# Designing a minibinder against a Mannheimia DNA-binding phage-related protein

The target was a DNA-binding phage-related protein from Mannheimia, or possibly one domain of it.

Target sequence: MTKDLDLAVISFDEVLQQAMTNPHFKEEFDELRVQRELAQMLKQARLEKNLTQAQVAELSGINVKNISRLERGVVSPKYTTVVRYLNALGGSFQYVPHLG

Starting binder: SGRAKSIFKALLETFEEILREAEGGESDEYRELVKRAKRLFKKALRMDEEELMSKLNEILDKLEEIFIEFNEVARRYLKEEEEEEEEEEQ

Here is the predicted structure of the unmutated complex.
Amino acid sequence: MTKDLDLAVISFDEVLQQAMTNPHFKEEFDELRVQRELAQMLKQARLEKNLTQAQVAELSGINVKNISRLERGVVSPKYTTVVRYLNALGGSFQYVPHLG
Amino acid sequence: SGRAKSIFKALLETFEEILREAEGGESDEYRELVKRAKRLFKKALRMDEEELMSKLNEILDKLEEIFIEFNEVARRYLKEEEEEEEEEEQ
């Protein structure tokens, strides 16, 4: 008779997937992901224009510390802040529908 | 507000539920990994929301690293069982 060593194999994906079965957790997690995705998109857009955070602050009128927070995804920005940021880059915020 | 903390609290509760459902490991290595993971979750829960958000990727990377170590411990014990079975059959 062998001694059964019953170790749980635990992956972070398994913990996350089990937590996602709770609708409240799923909603909170999805909103966090959207916030971070927006921040990443704004930072990438600035880098593609070869602008510094200070330059975007000057063009947009947004305080440079708030631009830093926005790009790190540590704040949930007002819609108007996002529009001002994008306008400073010569861009805009628009609805893009999914293919049906 | 408080969204990152709510996420880590739920992740910790889920981790503890998975551990409770497992027929637990008695290995000292396994217990140390559990302690490390719980300490990291609790450290995250003590941060304010802005600090937690700024360190979110770092904390998640450290958790994933610990969970990879869980798998390595499990693989090692499975390999030891296979070697014991082969020796008994010889």

Every structure and outcome here is a model's prediction of the interface, and none was measured in a lab.

## F67L

Binder F67, in helix 3, had no contacts to assign, because the starting design could not be placed reliably on the target. With leucine there, the model judged binding less likely. This candidate had no dependable placement either, so no contact explained the drop.

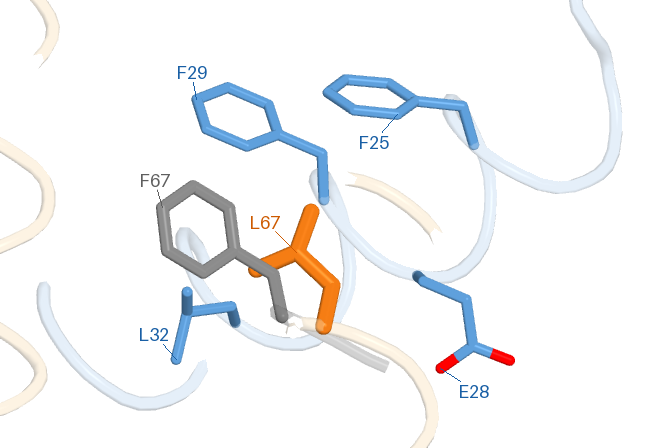
F67L near target F25, E28, F29 and L32, with the old binder overlaid on the new pose; close-ups show the old side chain gray, the new one orange and target residues blue. These views use one predicted model apiece and draw its polar contacts as dashes; the text goes by what most predictions agree on, which may be fewer bonds.

## L78K

Binder L78, further along helix 3, likewise had no known partners. Lysine made binding more likely by the model, and this candidate became the incumbent. The binder now had a defined position, yet K78 held no lasting contact with the target, leaving the gain unexplained.

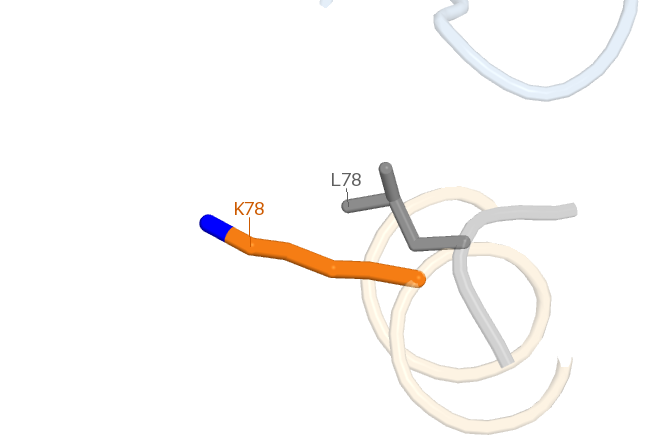
L78K, with no target residue near enough to draw.

## E26D + Y30L + E64F

Binder loop residue E26 grazed target L7, and E64 in helix 3 grazed target F12. Y30, in helix 2, lay against target L7 and hydrogen-bonded to the backbone of A8. The triple candidate was far less likely to bind, by the model, and its placement became uncertain. Leucine cannot make that side-chain hydrogen bond, but no single change could be blamed.

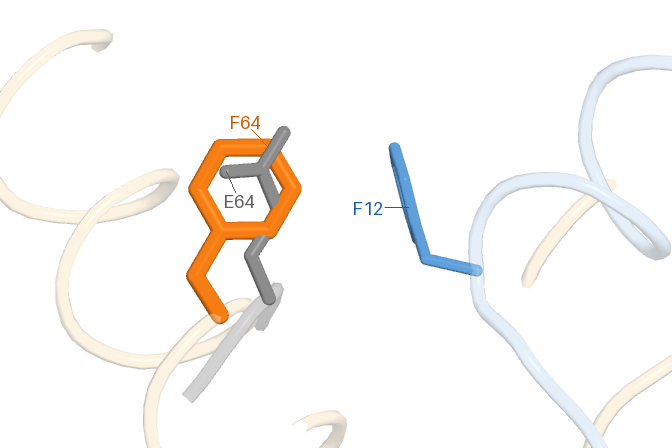
E64F beside target F12, with the candidate overlaid on the earlier pose.

## F67L on the L78K background

In the incumbent, binder F67 nestled among target I10, S11, F12 and V15. Leucine made predicted binding far less likely, and the model could no longer settle on an arrangement. In this background, the broad ring probably covered the patch in a way the smaller side chain could not.

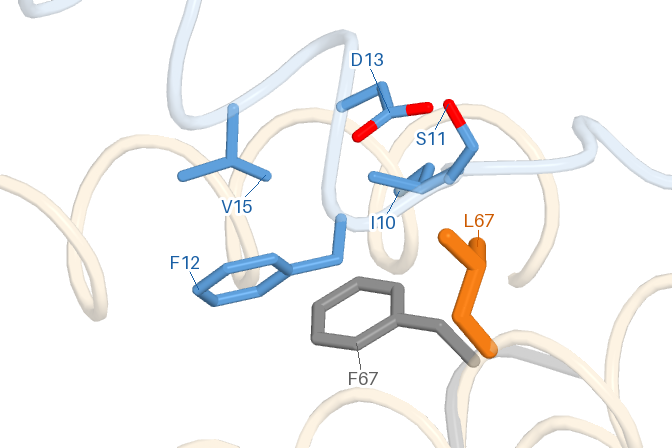
F67L near target I10, S11, F12, D13 and V15, with the candidate overlaid on the earlier pose.

## Y30M

Binder Y30 offered both packing against target L7 and a hydrogen bond to the A8 backbone. The model found the methionine candidate less likely to bind and could not place it with confidence. Methionine can pack but has no hydrogen-bond donor in its side chain, which may have mattered beside an exposed target backbone.

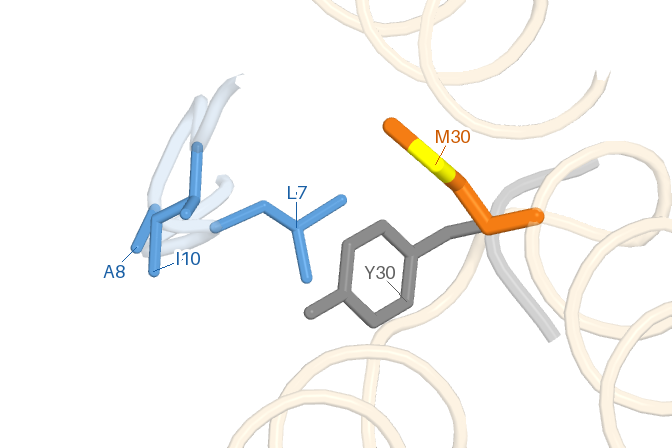
Y30M with target L7, A8 and I10.

## E17M

Binder E17, in helix 1, only brushed target Q18. Methionine left the predicted chance of binding about level, so the incumbent stayed. M17 leaned on Q18 and binder R3 gained packing with target E31, but binder I18, Y30 and F67 lost packing with target Q18, L7 and I10, respectively. The gains and losses apparently cancelled.

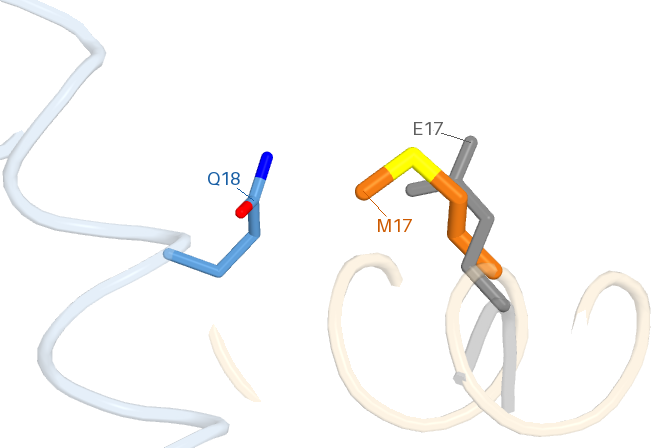
E17M beside target Q18.

## S27I

Binder S27, in the loop, made glancing contact with target L7. With isoleucine, binding was less likely by the model, and no reliable arrangement emerged. A greasy neighbour might seem to suit L7, but the bulky, branched side chain perhaps disturbed the loop.

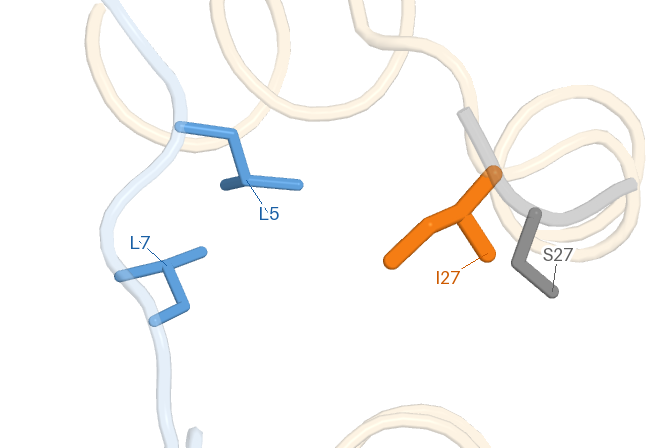
S27I with target L5 and L7.

## L11H

Binder L11, in helix 1, rested against target L16 and F25. The histidine candidate was far less likely to bind in the model's view, and had no dependable placement. Burying a polar ring between these hydrophobic residues probably cost hydration without offering hydrogen bonds in return.

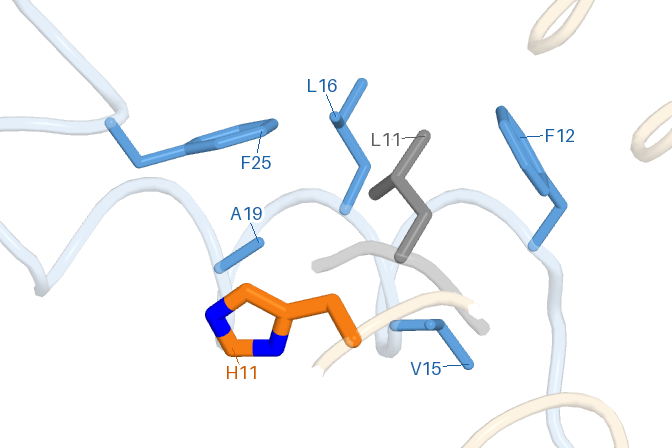
L11H among target F12, V15, L16, A19 and F25.

## E26K

Binder E26 sat at the fringe of the interface, just reaching target L7. Reversing its charge made little difference to the predicted likelihood of binding, and the incumbent was kept. K26 had no persistent target partner, suggesting that charge here mattered little.

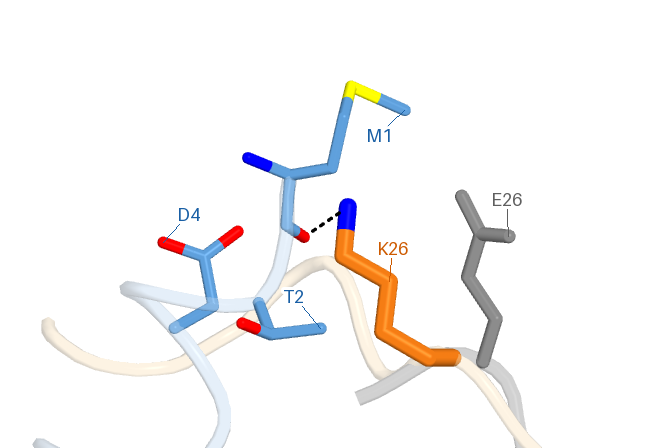
E26K near target M1, T2 and D4.

## I7F

Binder I7, in helix 1, fitted against target F25, E28, F29 and L32. Phenylalanine made the design less likely to bind, by the model, and left its position unresolved. The site was largely hydrophobic, but probably too snug for a rigid ring.

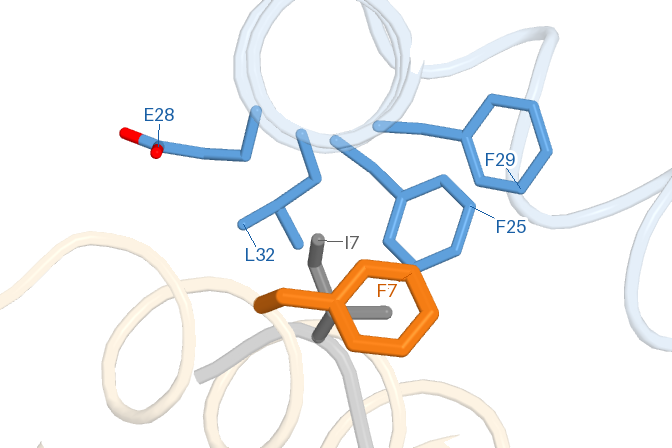
I7F among target F25, E28, F29 and L32.

## N57F

Binder N57, in helix 3, hydrogen-bonded to target R36. The model judged the phenylalanine candidate far more likely to bind, and it became the incumbent. F57 packed against target F29, L32, R33 and R36. Binder L60 also reached target F29 and binder R3 hydrogen-bonded to target Q35, while binder I7 and L56 gave up some packing. A ring buried against two hydrophobic residues and the long arginine side chains was probably worth more than one exposed hydrogen bond.

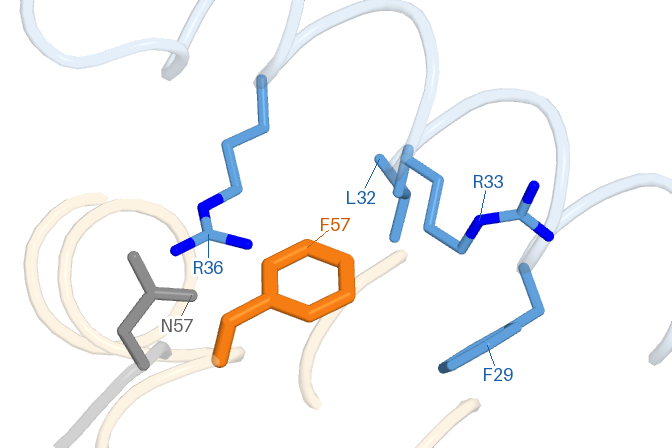
N57F with target F29, L32, R33 and R36.

## E81Y

Binder E81, late in helix 3, had no regular contact with the target. Tyrosine left binding about as likely as before, by the model, and was not retained. Y81 lay against target K3 and L5, while binder R3 lost its bond to target Q35. Packing on the target's possibly mobile N-terminus seemed to add little.

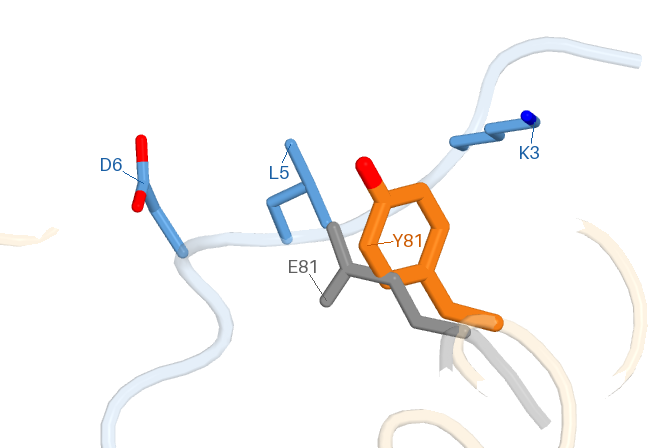
E81Y near target K3, L5 and D6.

## E50Q

Binder E50, in helix 3, formed salt bridges with target R69 and R72 and packed against V74. Predicted binding became far less likely with glutamine. Q50 lost both bridges and scarcely reached V74. Binder E17 gained a hydrogen bond to target Q18, and binder R3 lost its bond to target Q35. Since glutamine is nearly glutamate's shape, the missing negative charge was the likely cause.

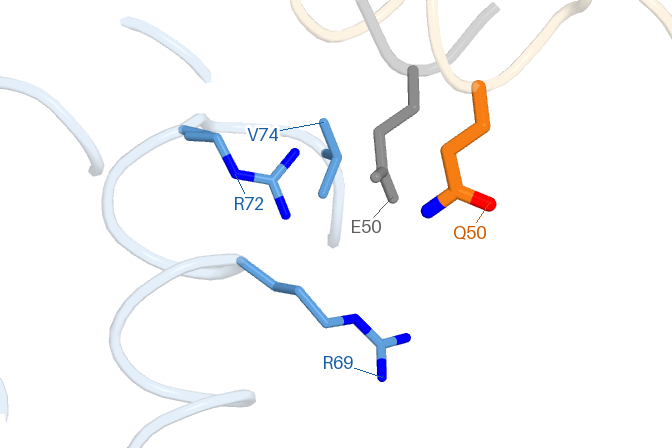
E50Q with target R69, R72 and V74.

## G24N

Binder G24, in the loop, skimmed target D6 and L7. By the model, the asparagine candidate was less likely to bind. N24 found no stable partner and the binder shifted. Binder F15 and Y30 gained packing with target F12 and L5, but binder L11 and I18 lost it with target L16 and Q18, and the bond to target Q35 went too. Glycine's backbone freedom may have helped seat the loop.

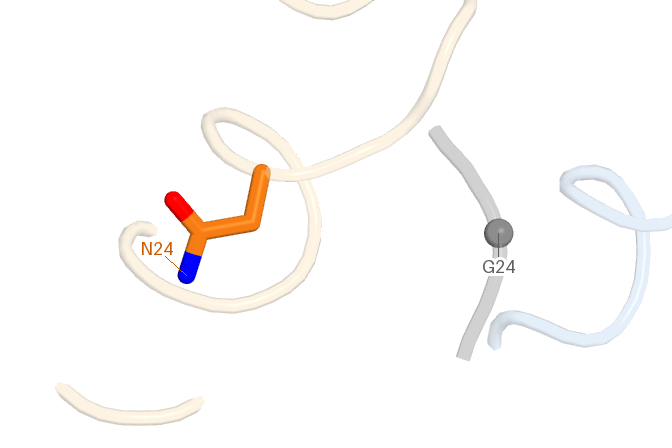
G24N, with the old binder overlaid on the new pose and no target residue near enough to draw.

## F67M

Binder F67 still spanned target I10, S11, F12 and V15. Methionine lowered the modelled likelihood of binding. M67 kept only I10 and F12, and the binder moved: its F15 reached target F12, but its R3, L11 and I18 lost contacts with target Q35, L16 and V15. With these neighbours, the ring apparently held the interface in register better than a flexible chain did.

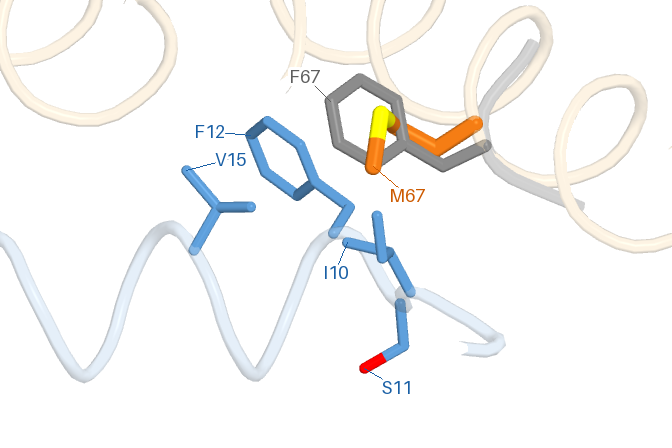
F67M with target I10, S11, F12 and V15.

## I18S + Y30Q + F67L

Binder I18, in helix 1, packed against target I10, V15 and Q18. Binder Y30 by now only grazed target A8 and I10, while binder F67 covered target I10, S11, F12 and V15. Together the changes made binding more likely, by the model, and this candidate became the incumbent.

S18 just brushed target I10 and V15, and L67 packed only against F12. Q30, however, lay on target L7 and hydrogen-bonded to the A8 backbone. Binder G25 made a backbone-to-backbone hydrogen bond with A8, and binder S27 packed against L7. Binder E64 came near the like-charged target D13, and the bond to target Q35 was lost.

Smaller side chains may have let the loop close on the target's extended N-terminal segment. No change could be credited alone, and F67L had been unfavourable by itself in earlier backgrounds, so context evidently mattered.

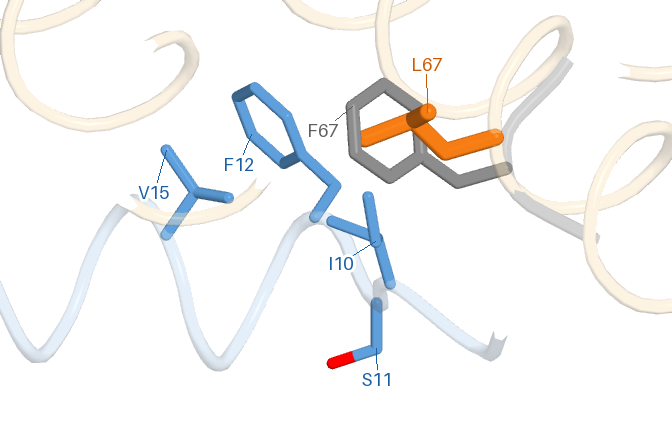
F67L with target I10, S11, F12 and V15.

## G25L

Binder G25 held target A8 through a backbone hydrogen bond. The leucine candidate was about equally likely to bind in the model, and the incumbent stood. L25 kept the bond and added packing on A8, while binder F15 replaced binder L19 against target I10. A bond between backbones plausibly needed no particular side chain.

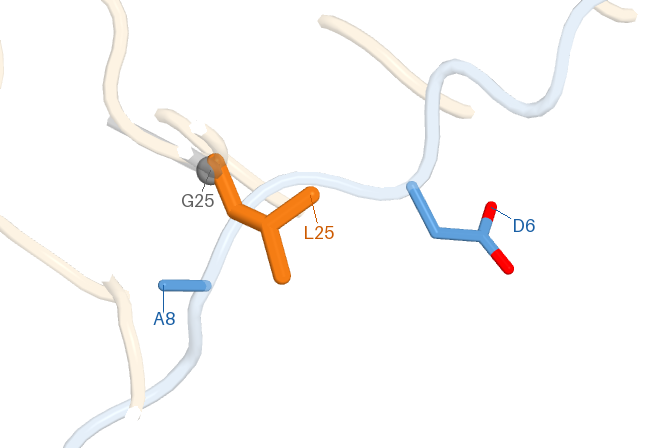
G25L near target D6 and A8.

## L67A

Binder L67 packed against target F12. Trimming it to alanine made binding less likely, by the model. A67 still touched F12, binder L11 and F41 gained contact with it, and binder F15 reached target I10. The added contacts did not explain the drop, though a methyl group probably filled the space less well.

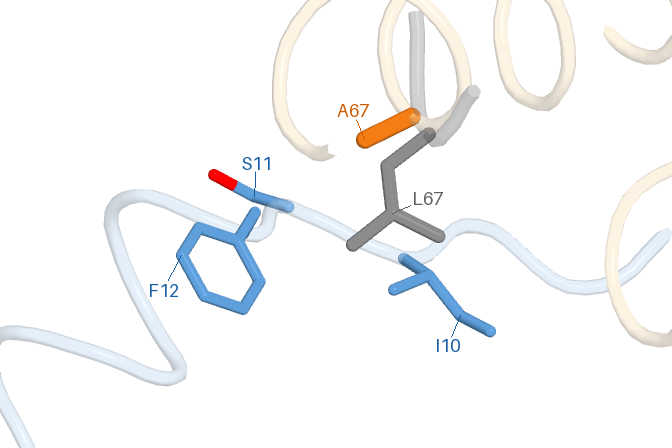
L67A with target I10, S11 and F12.

## The final design and what the target favours

The best design carried L78K, N57F and I18S + Y30Q + F67L. By the model it was far more likely to bind than the start, and its interface was confidently predicted.

Final binder: SGRAKSIFKALLETFEESLREAEGGESDEQRELVKRAKRLFKKALRMDEEELMSKLFEILDKLEEILIEFNEVARRYKKEEEEEEEEEEQ

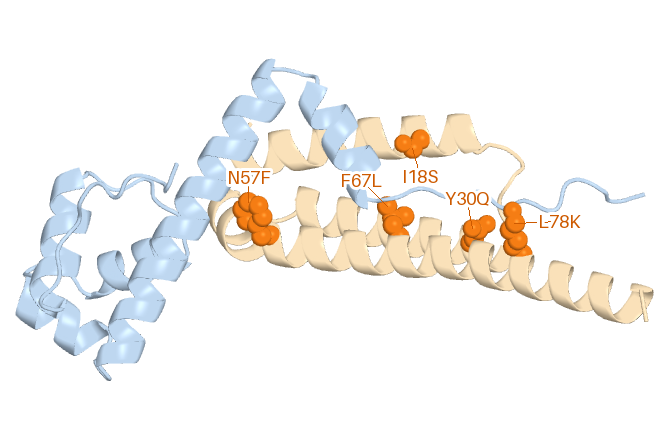
The whole final complex, with the target pale blue, the binder pale orange and side chains that differ from the start as orange spheres.

The predictions favoured a hydrophobic centre with closely fitted side chains. Binder I7 and L11 suited the target surface of L16, F25 and F29 as aliphatic residues, whereas binder position 57 favoured an aromatic ring against target F29, L32, R33 and R36. Binder L60, L63 and L67 gathered around target F12. Position 67 preferred hydrophobic bulk, with phenylalanine favoured until leucine arrived alongside S18 and Q30.

Around that centre, the model favoured a negative charge at binder position 50, facing target R69 and R72. In the final complex, binder R3 also paired with target E28 and E31, and binder K78 with target D6. The target's extended segment offered backbone hydrogen bonds, taken by binder G25 and Q30 at A8 and binder N71 at I10, so position 30 seemed to suit a side chain that can both pack and donate a hydrogen bond.

The predictions argued against neutralising binder E50, or placing a polar ring at 11, a larger ring at 7, alanine at 67 or bulkier residues at loop positions 24 and 27. Extra packing from binder positions 17, 25 and 81 brought no clear predicted benefit.